# Fitting a nanobody to an Mrr-like domain

The target is a bacterial protein containing a restriction system Mrr-like N-terminal domain. Its site centres on a helix bearing alanines, valines and glutamates, bordered by loops.

Target sequence: MEAEVASAITESELYVPLLQILDKAPGGFMTTAAIVVELENLFQPEGIDAEILKNRSDTHFSQKVRNIISHKNVPGNPINDGLVIYHSKRHGLEITDAGRAYLKRKGL

Starting nanobody: QVQLVESGGGLVQPGGRLRLSCAASGFTFSSYALQWYRQSPGTERELVAAISAGSGSTDYGDSVKGRFTISRDNAKTTVYLEMNSLKPEDTATYYCSAQRGPFLYWGRGTQVTVSS

This is the structural model for those sequences.
């Protein structure tokens, strides 16, 4: 390999950064589109994560962000664990008091 | 000073079409997520459509998916909402919004009325 390629970003690697950006947002809420913007800025995705999904107009990384909602029933997922609320009509996520407490306990 | 100014609203018959525009100034437009919300009297605001800056990722409210299209023109610092197959249920005040992390801005809104 003539150039170093960054490893693919996992969905679980997004959880703490997600809580952190929501914690700073007005009312603790952001739309999914705004979340994608912030996480893209933080992670600077490249390689496979920057590639456009087959038959779609968005990237693999943006799909990983949206998969947090799709996988909301999986233990460890911040929605499942009560750290974040998904608001379907607003198409976005809101950090809960439990999510803010989690960040505080971890020194984050 | 940040400004978001919506235009293009009005009265239209069911089945009609409208194009909303939101002209933005006072911030780095290309780095913000852009959003359209709507609100009818006695209801909470709901997302109509949103578009990210980088990936071009879009989201649509369930009731408008397939009928409405959000787009942005970074050179004109303008976000659009193309509304087709309009229904009386689409009657609302439509608001433009821009967000980048803790920074969130709203326009004044433009009225869309779909009535026979």
């Amino acid at each position: 390999m003539e150039a170093e390629v960054a490893s693919a970003i996992t969905e679980s690697e997004l959880y703490v950064p997600l809580l952190q950006i929501l914690d700073k947002a007005p009312g603790g809420f952001m739309t999914t589109a705004a979340i994608v913007v912030e996480l893209e800025n933080l992670f600077q995705p490249e390689g496979i994560d920057a590639e456009i999904l087959k038959n779609r107009s968005d990237t693999h990384f943006s799909q990983k962000v949206r998969n947090i909602i799709s996988h909301k029933n999986v233990p460890g997922n911040p929605i499942n664990d009560g750290l974040v609320i998904y608001h379907s009509k607003r198409h976005g996520l809101e950090i809960t008091d439990a999510g803010r407490a989690y960040l505080k306990r971890k020194g984050l | 000073q940040v400004q978001l100014v919506e235009s293009g609203g009005g009265l239209v018959q069911p089945g009609g079409r409208l194009r909303l525009s939101c002209a933005a100034s006072g911030f780095t437009f290309s780095s913000y997520a852009l959003q359209w919300y709507r609100q009818s009297p006695g209801t909470e605001r709901e997302l109509v459509a949103a578009i990210s800056a980088g990936s071009g990722s879009t989201d649509y409210g369930d009731s408008v998916k397939g009928r409405f299209t959000i787009s942005r023109d970074n050179a004109k610092t303008t976000v659009y909402l193309e509304m087709n197959s309009l229904k009386p249920e689409d009657t609302a005040t439509y608001y433009c919004s821009a967000q980048r992390g803790p920074f969130l801005y709203w326009g004044r809104g433009t009225q869309v009325t779909v009535s026979s």

Residues are numbered sequentially along each chain, without an antibody scheme. All structures and binding changes here are computed, and none is measured at the bench. Each trial makes two swaps in the parent, the best design so far.

## The loops along the helix

Can S52W/G101N be regarded as beneficial? Binder Ser52 rests against target Ala33 and Val36, while Gly101 hydrogen-bonds through its backbone to target Glu38.

No, it is predicted to be highly detrimental, leaving no reliable docking, so the starting design remains the parent. Either larger side chain may crowd the helix.

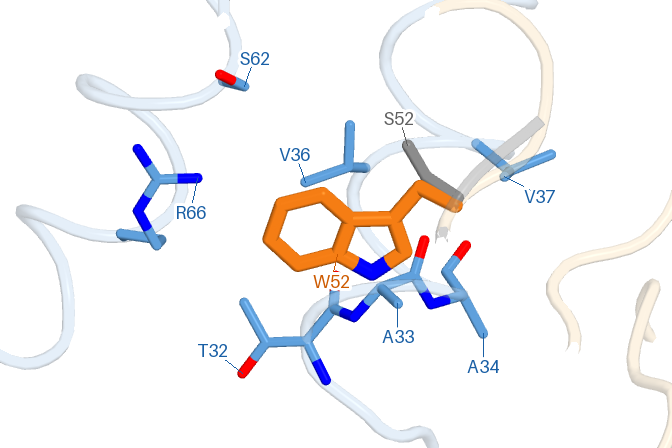
S52W overlaid on the parent's pose, with the old side chain gray, the new one orange, and target residues including Ala33 and Val36 blue. These views use one predicted model apiece and draw its polar contacts as dashes; a bond that most other predictions lack is treated as absent in the text.

How would binding shift with S30R/G101R? Binder Ser30 has no lasting contact, and Gly101 makes that backbone bond.

It is predicted to weaken greatly, and no convincing complex forms. Both pairs so far replace Gly101, suggesting that space there is limited.

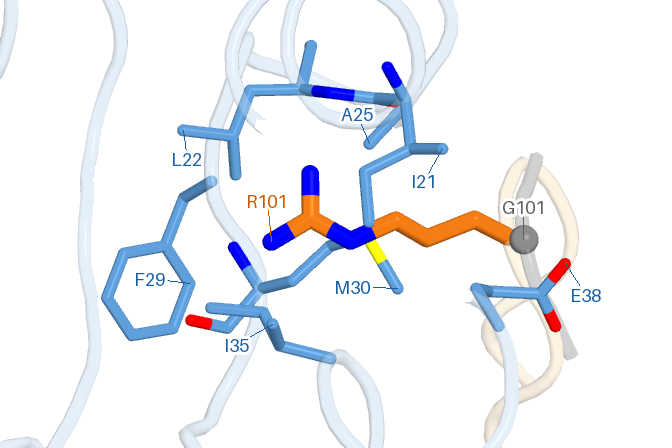
G101R overlaid on the parent's pose, near target Ala25, Met30 and Glu38.

Is binding preserved in S52K/G54S? Binder Ser52 meets target Ala33 and Val36, and Gly54 grazes target Glu40.

No, predicted binding falls sharply, and the nanobody's placement becomes uncertain. Lysine may bury a charge against nonpolar residues, or the turn may need glycine's flexibility.

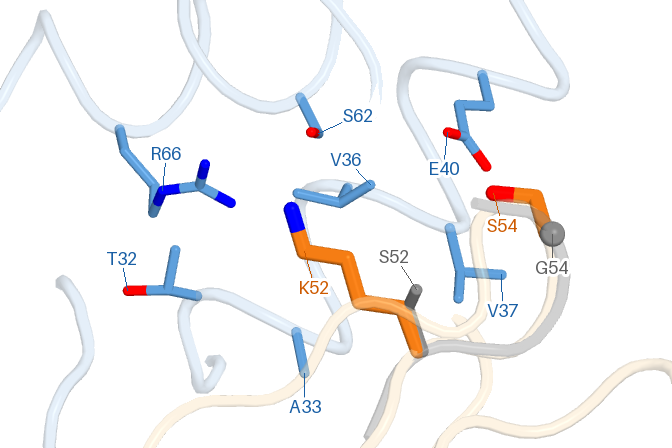
S52K/G54S overlaid on the parent's pose, near target Ala33, Val36 and Glu40.

Is D59N/R100K an upgrade? Binder Asp59 lightly touches target Thr32, Ala33, Arg66 and His91, while Arg100 forms a salt bridge with target Glu38.

No, it is a large predicted downgrade with no dependable pose. Asparagine removes a charge that may complement target Arg66, and lysine has a shorter reach than arginine, so either could matter.

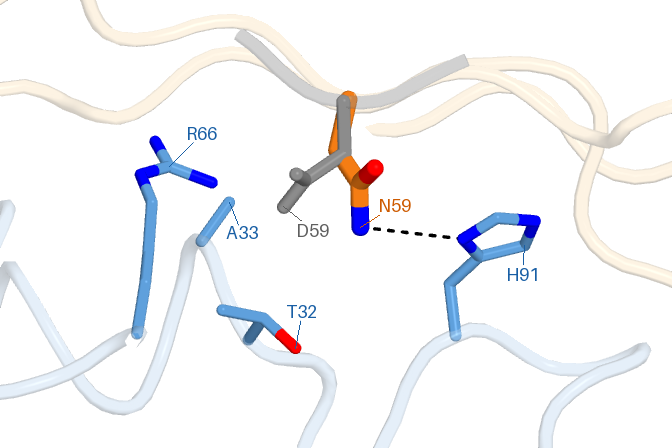
D59N beside target Thr32, Ala33, Arg66 and His91.

Does S52W/Q99Y benefit engagement? Binder Ser52 lies against target Ala33 and Val36, and Gln99 against target Ala34.

No, it is modelled as very harmful, with no settled complex. Every pair enlarging Ser52 has fared badly, which suggests crowding, though tyrosine may also be too bulky.

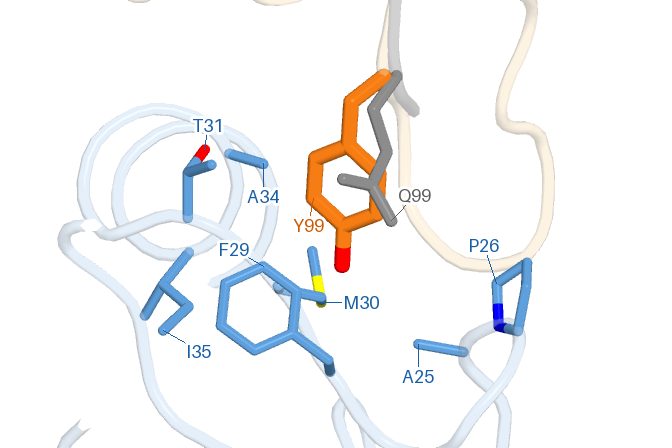
Q99Y overlaid on the parent's pose, near target Met30, Thr31 and Ala34.

## CDR2, between helix and loop

What would A50G/A53D do to binding? These binder alanines just brush target Ala33 and Val37, respectively.

Binding is expected to weaken severely, and no clear pose emerges. Glycine may loosen the strand, while aspartate may be repelled by target Glu40.

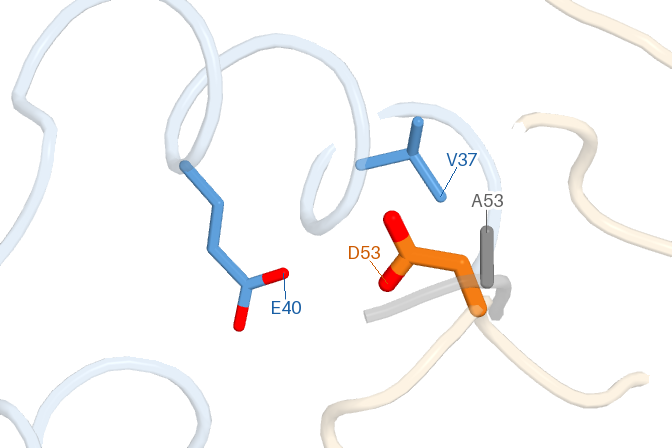
A53D beside target Val37 and Glu40.

Does binding survive S55R/S57N? Binder Ser55 hydrogen-bonds to target Glu40, while binder Ser57 leans on target Asp58 and hydrogen-bonds to target Arg66.

Yes, predicted binding is essentially preserved, but without a gain the parent stays. Arg55 meets target Thr59, and Asn57 touches target Asp58 and Ser62 and bonds to the Thr59 backbone. Binder Tyr37 gains contacts while Ser52 and Leu104 give some up, so the changes may cancel.

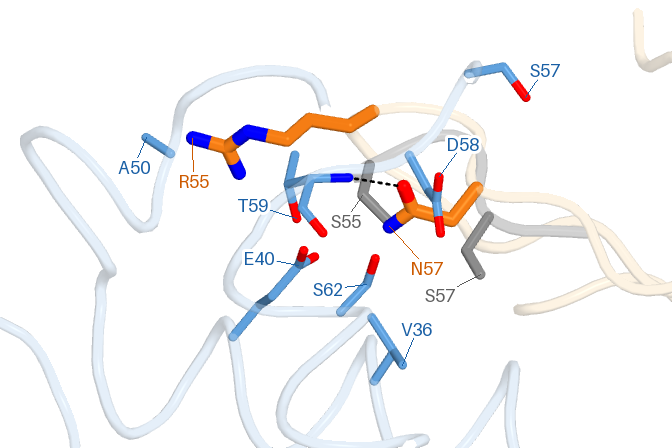
S55R/S57N near target Glu40, Asp58, Thr59 and Ser62.

Does A50P/S55R improve on the parent? Binder Ala50 skims target Ala33, and Ser55 bonds to target Glu40.

No, it is a steep predicted downgrade without a trustworthy docking. Arg55 was tolerated alongside Asn57, so suspicion falls on proline, which lacks the backbone hydrogen used in strand pairing.

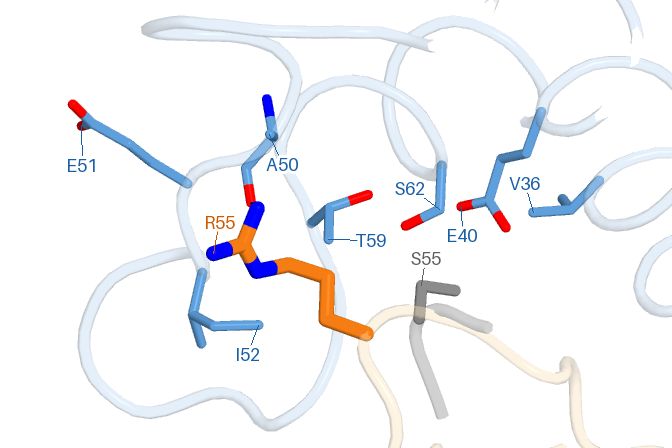
S55R near target Val36, Glu40 and Thr59.

Can Y32F/S57F be counted as beneficial? Binder Tyr32 has no steady partner on the target, and binder Ser57 contacts target Asp58 and Arg66.

Yes, the predicted benefit is large, and this becomes the parent. Phe57 nestles among target Thr32, Ala33, Asp58, Ser62 and Arg66, while Phe32 still makes no lasting contact. Binder Ala53 now presses on target Val37 and Asp59 hydrogen-bonds to target His91, though Ser52 leaves target Ala33. The ring plausibly fills a hollow that serine left open, but neither swap is tested alone.

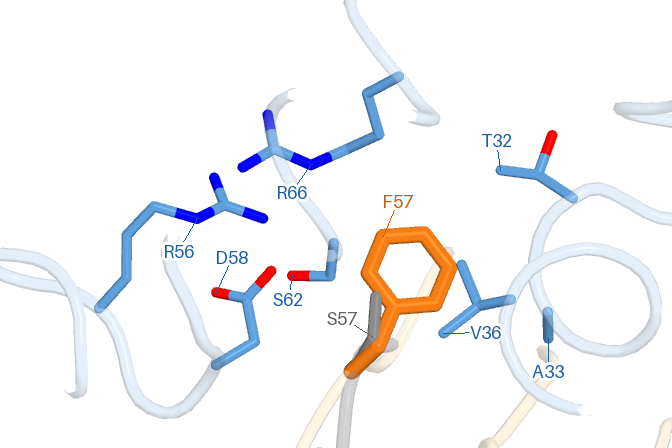
S57F among target Thr32, Ala33, Asp58, Ser62 and Arg66.

How would binding respond to A50L/F57D? Binder Ala50 grazes target Ala33, and Phe57 occupies the hollow between target Ala33 and Arg66.

It is predicted to weaken drastically, with no credible pose. Aspartate cannot replace the ring's broad surface, even with an arginine nearby, and leucine may crowd the helix.

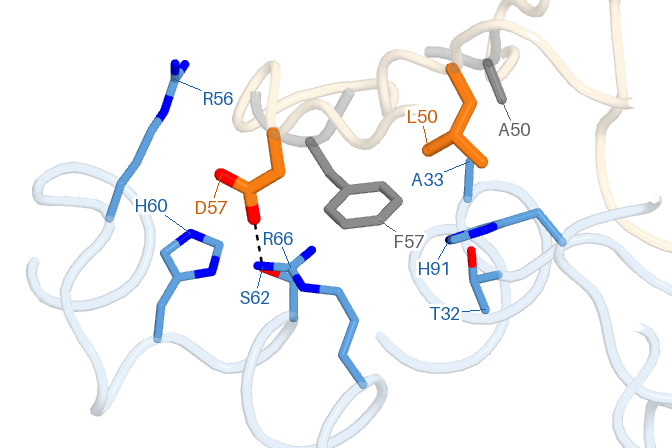
A50L/F57D near target Thr32, Ala33, Arg66 and His91.

## Around the glutamates and across the site

Is binding maintained with S31R/S55N? Binder Ser31 brushes target Val37, and Ser55 hydrogen-bonds to target Glu40.

No, predicted binding is reduced. Arg31 still only brushes the valine, Asn55 keeps the bond and adds packing, and binder Gln99 gains a bond to the backbone of target Phe29. These contacts do not explain the decline.

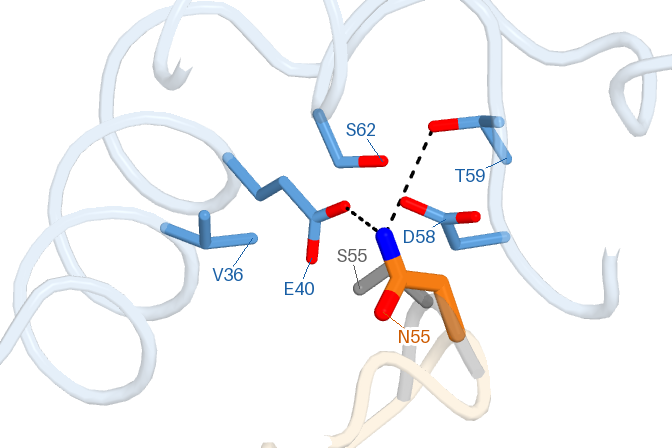
S55N beside target Val36, Glu40 and Thr59.

Is I51V/G101A a step up? Binder Ile51 scarcely reaches target Ala33, and the Gly101 backbone bonds to target Glu38.

No, it is a predicted step down. Ala101 keeps the bond and meets target Ala25 and Met30, but binder Phe57 loses target Ser62. Even a methyl group might shift the nanobody's seating, although valine could contribute.

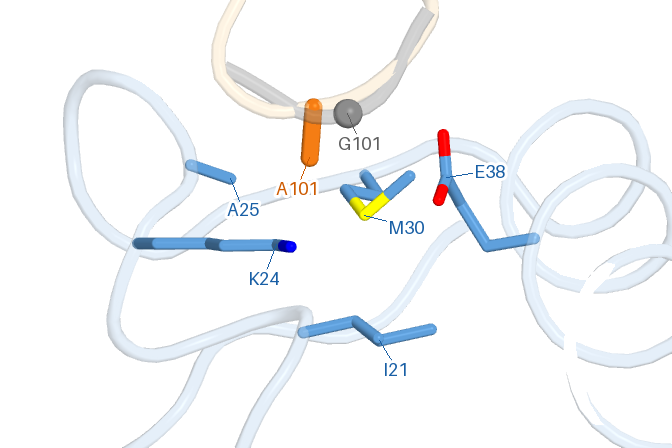
G101A beside target Ala25, Met30 and Glu38.

Is F57S/P102D good for engagement? Binder Phe57 fills its hollow, while Pro102 skims target Lys24, Ala25 and Pro26.

No, it is predicted to be strongly detrimental. The new serine only grazes target Ser57, Asp58 and Ser62, and Asp102 makes only glancing contact with target Lys24 and Pro26. This supports the ring's importance, though losing proline may also loosen CDR3.

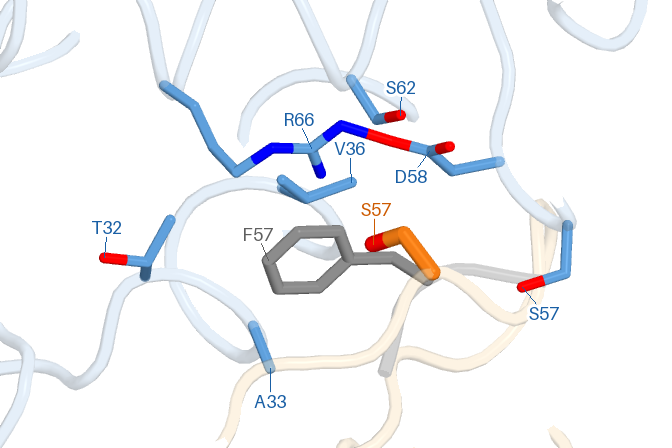
F57S near target Ser57, Asp58, Ser62 and Arg66.

Which way would L34M/Q99R move binding? Binder Leu34 has no stable target contact, and Gln99 rests on target Met30 and Ala34.

Predicted binding drops steeply, and the docking is unresolved. Arginine, like tyrosine earlier, may be too large here, or methionine may disturb the nanobody's core.

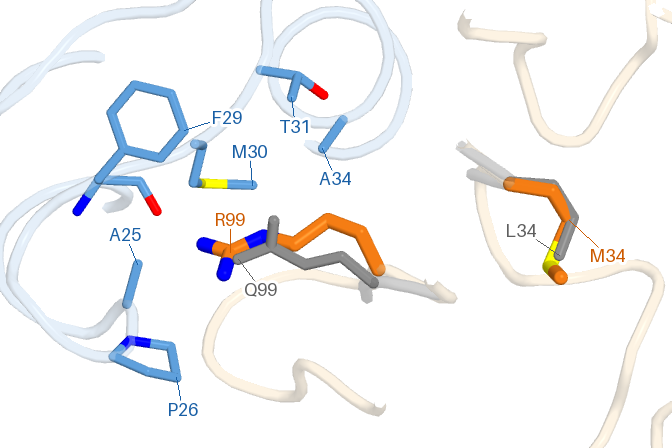
L34M/Q99R overlaid on the parent's pose, near target Met30, Thr31 and Ala34.

Does binding hold up in F57R/G101L? Binder Phe57 lies against target Arg66 and its neighbours, and Gly101 bonds to target Glu38.

No, modelled binding is greatly reduced, with no reliable arrangement. Arginine brings like charges together and leucine adds bulk in an apparently tight spot, so both are suspects.

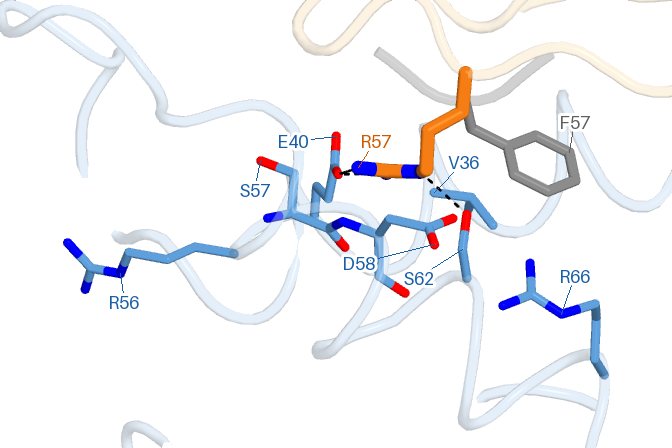
F57R near target Asp58, Ser62 and Arg66.

Is I51Y/R100Q an upgrade over the parent? Binder Ile51 grazes target Ala33, while Arg100 lies against target Glu38 in a salt bridge.

Yes, it is a predicted upgrade, and both swaps are kept. Tyr51 still grazes the alanine, and Gln100 only brushes target Glu38 and Asn41. Binder Ser31 gains a backbone hydrogen bond to target Asn41, and Ser52 bonds to the target's Ala33 backbone and meets Val36. Binder Gln35, Leu47 and Ala53 lose some packing. The benefit may therefore be indirect, through a reseating of the loops.

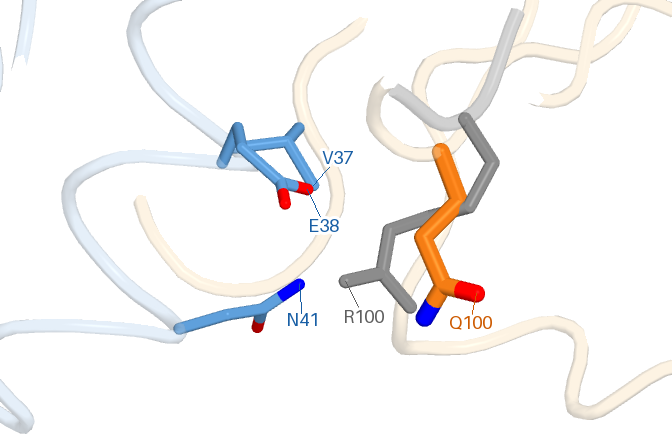
R100Q beside target Val37, Glu38 and Asn41.

## The interface as a whole

The best design carries Y32F/I51Y/S57F/R100Q. It is predicted to bind far better than the start, with a confidently modelled interface.

Final sequence: QVQLVESGGGLVQPGGRLRLSCAASGFTFSSFALQWYRQSPGTERELVAAYSAGSGFTDYGDSVKGRFTISRDNAKTTVYLEMNSLKPEDTATYYCSAQQGPFLYWGRGTQVTVSS

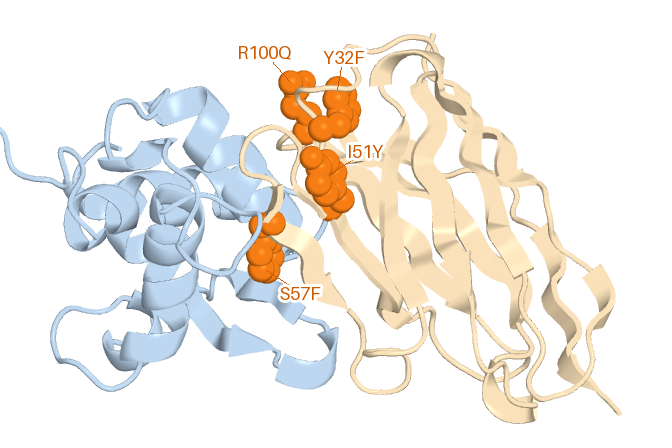
The final complex, with the target pale blue, the binder pale orange and the changed side chains as orange spheres.

What does this target want? The predictions favor phenylalanine at binder position 57, set against target Thr32, Ala33, Asp58 and Arg66. They also favor small residues along the helix: Ser52 at target Ala33 and Val36, Ser55 at target Glu40, and Gly101 at target Glu38.

Around these, binder Ser31, Gln35 and Asp59 hydrogen-bond to target Asn41, Thr31 and His91, respectively. Binder Ala33 and Gln99 cover target Ala34, and Leu47 rests on target Thr31 and His91. The salt bridge from position 100 appears dispensable.

The predictions disfavor enlarging binder positions 52, 99 or 101, replacing Ala50, or putting a charge at 57. Because every swap came with a partner, each of these preferences remains an inference.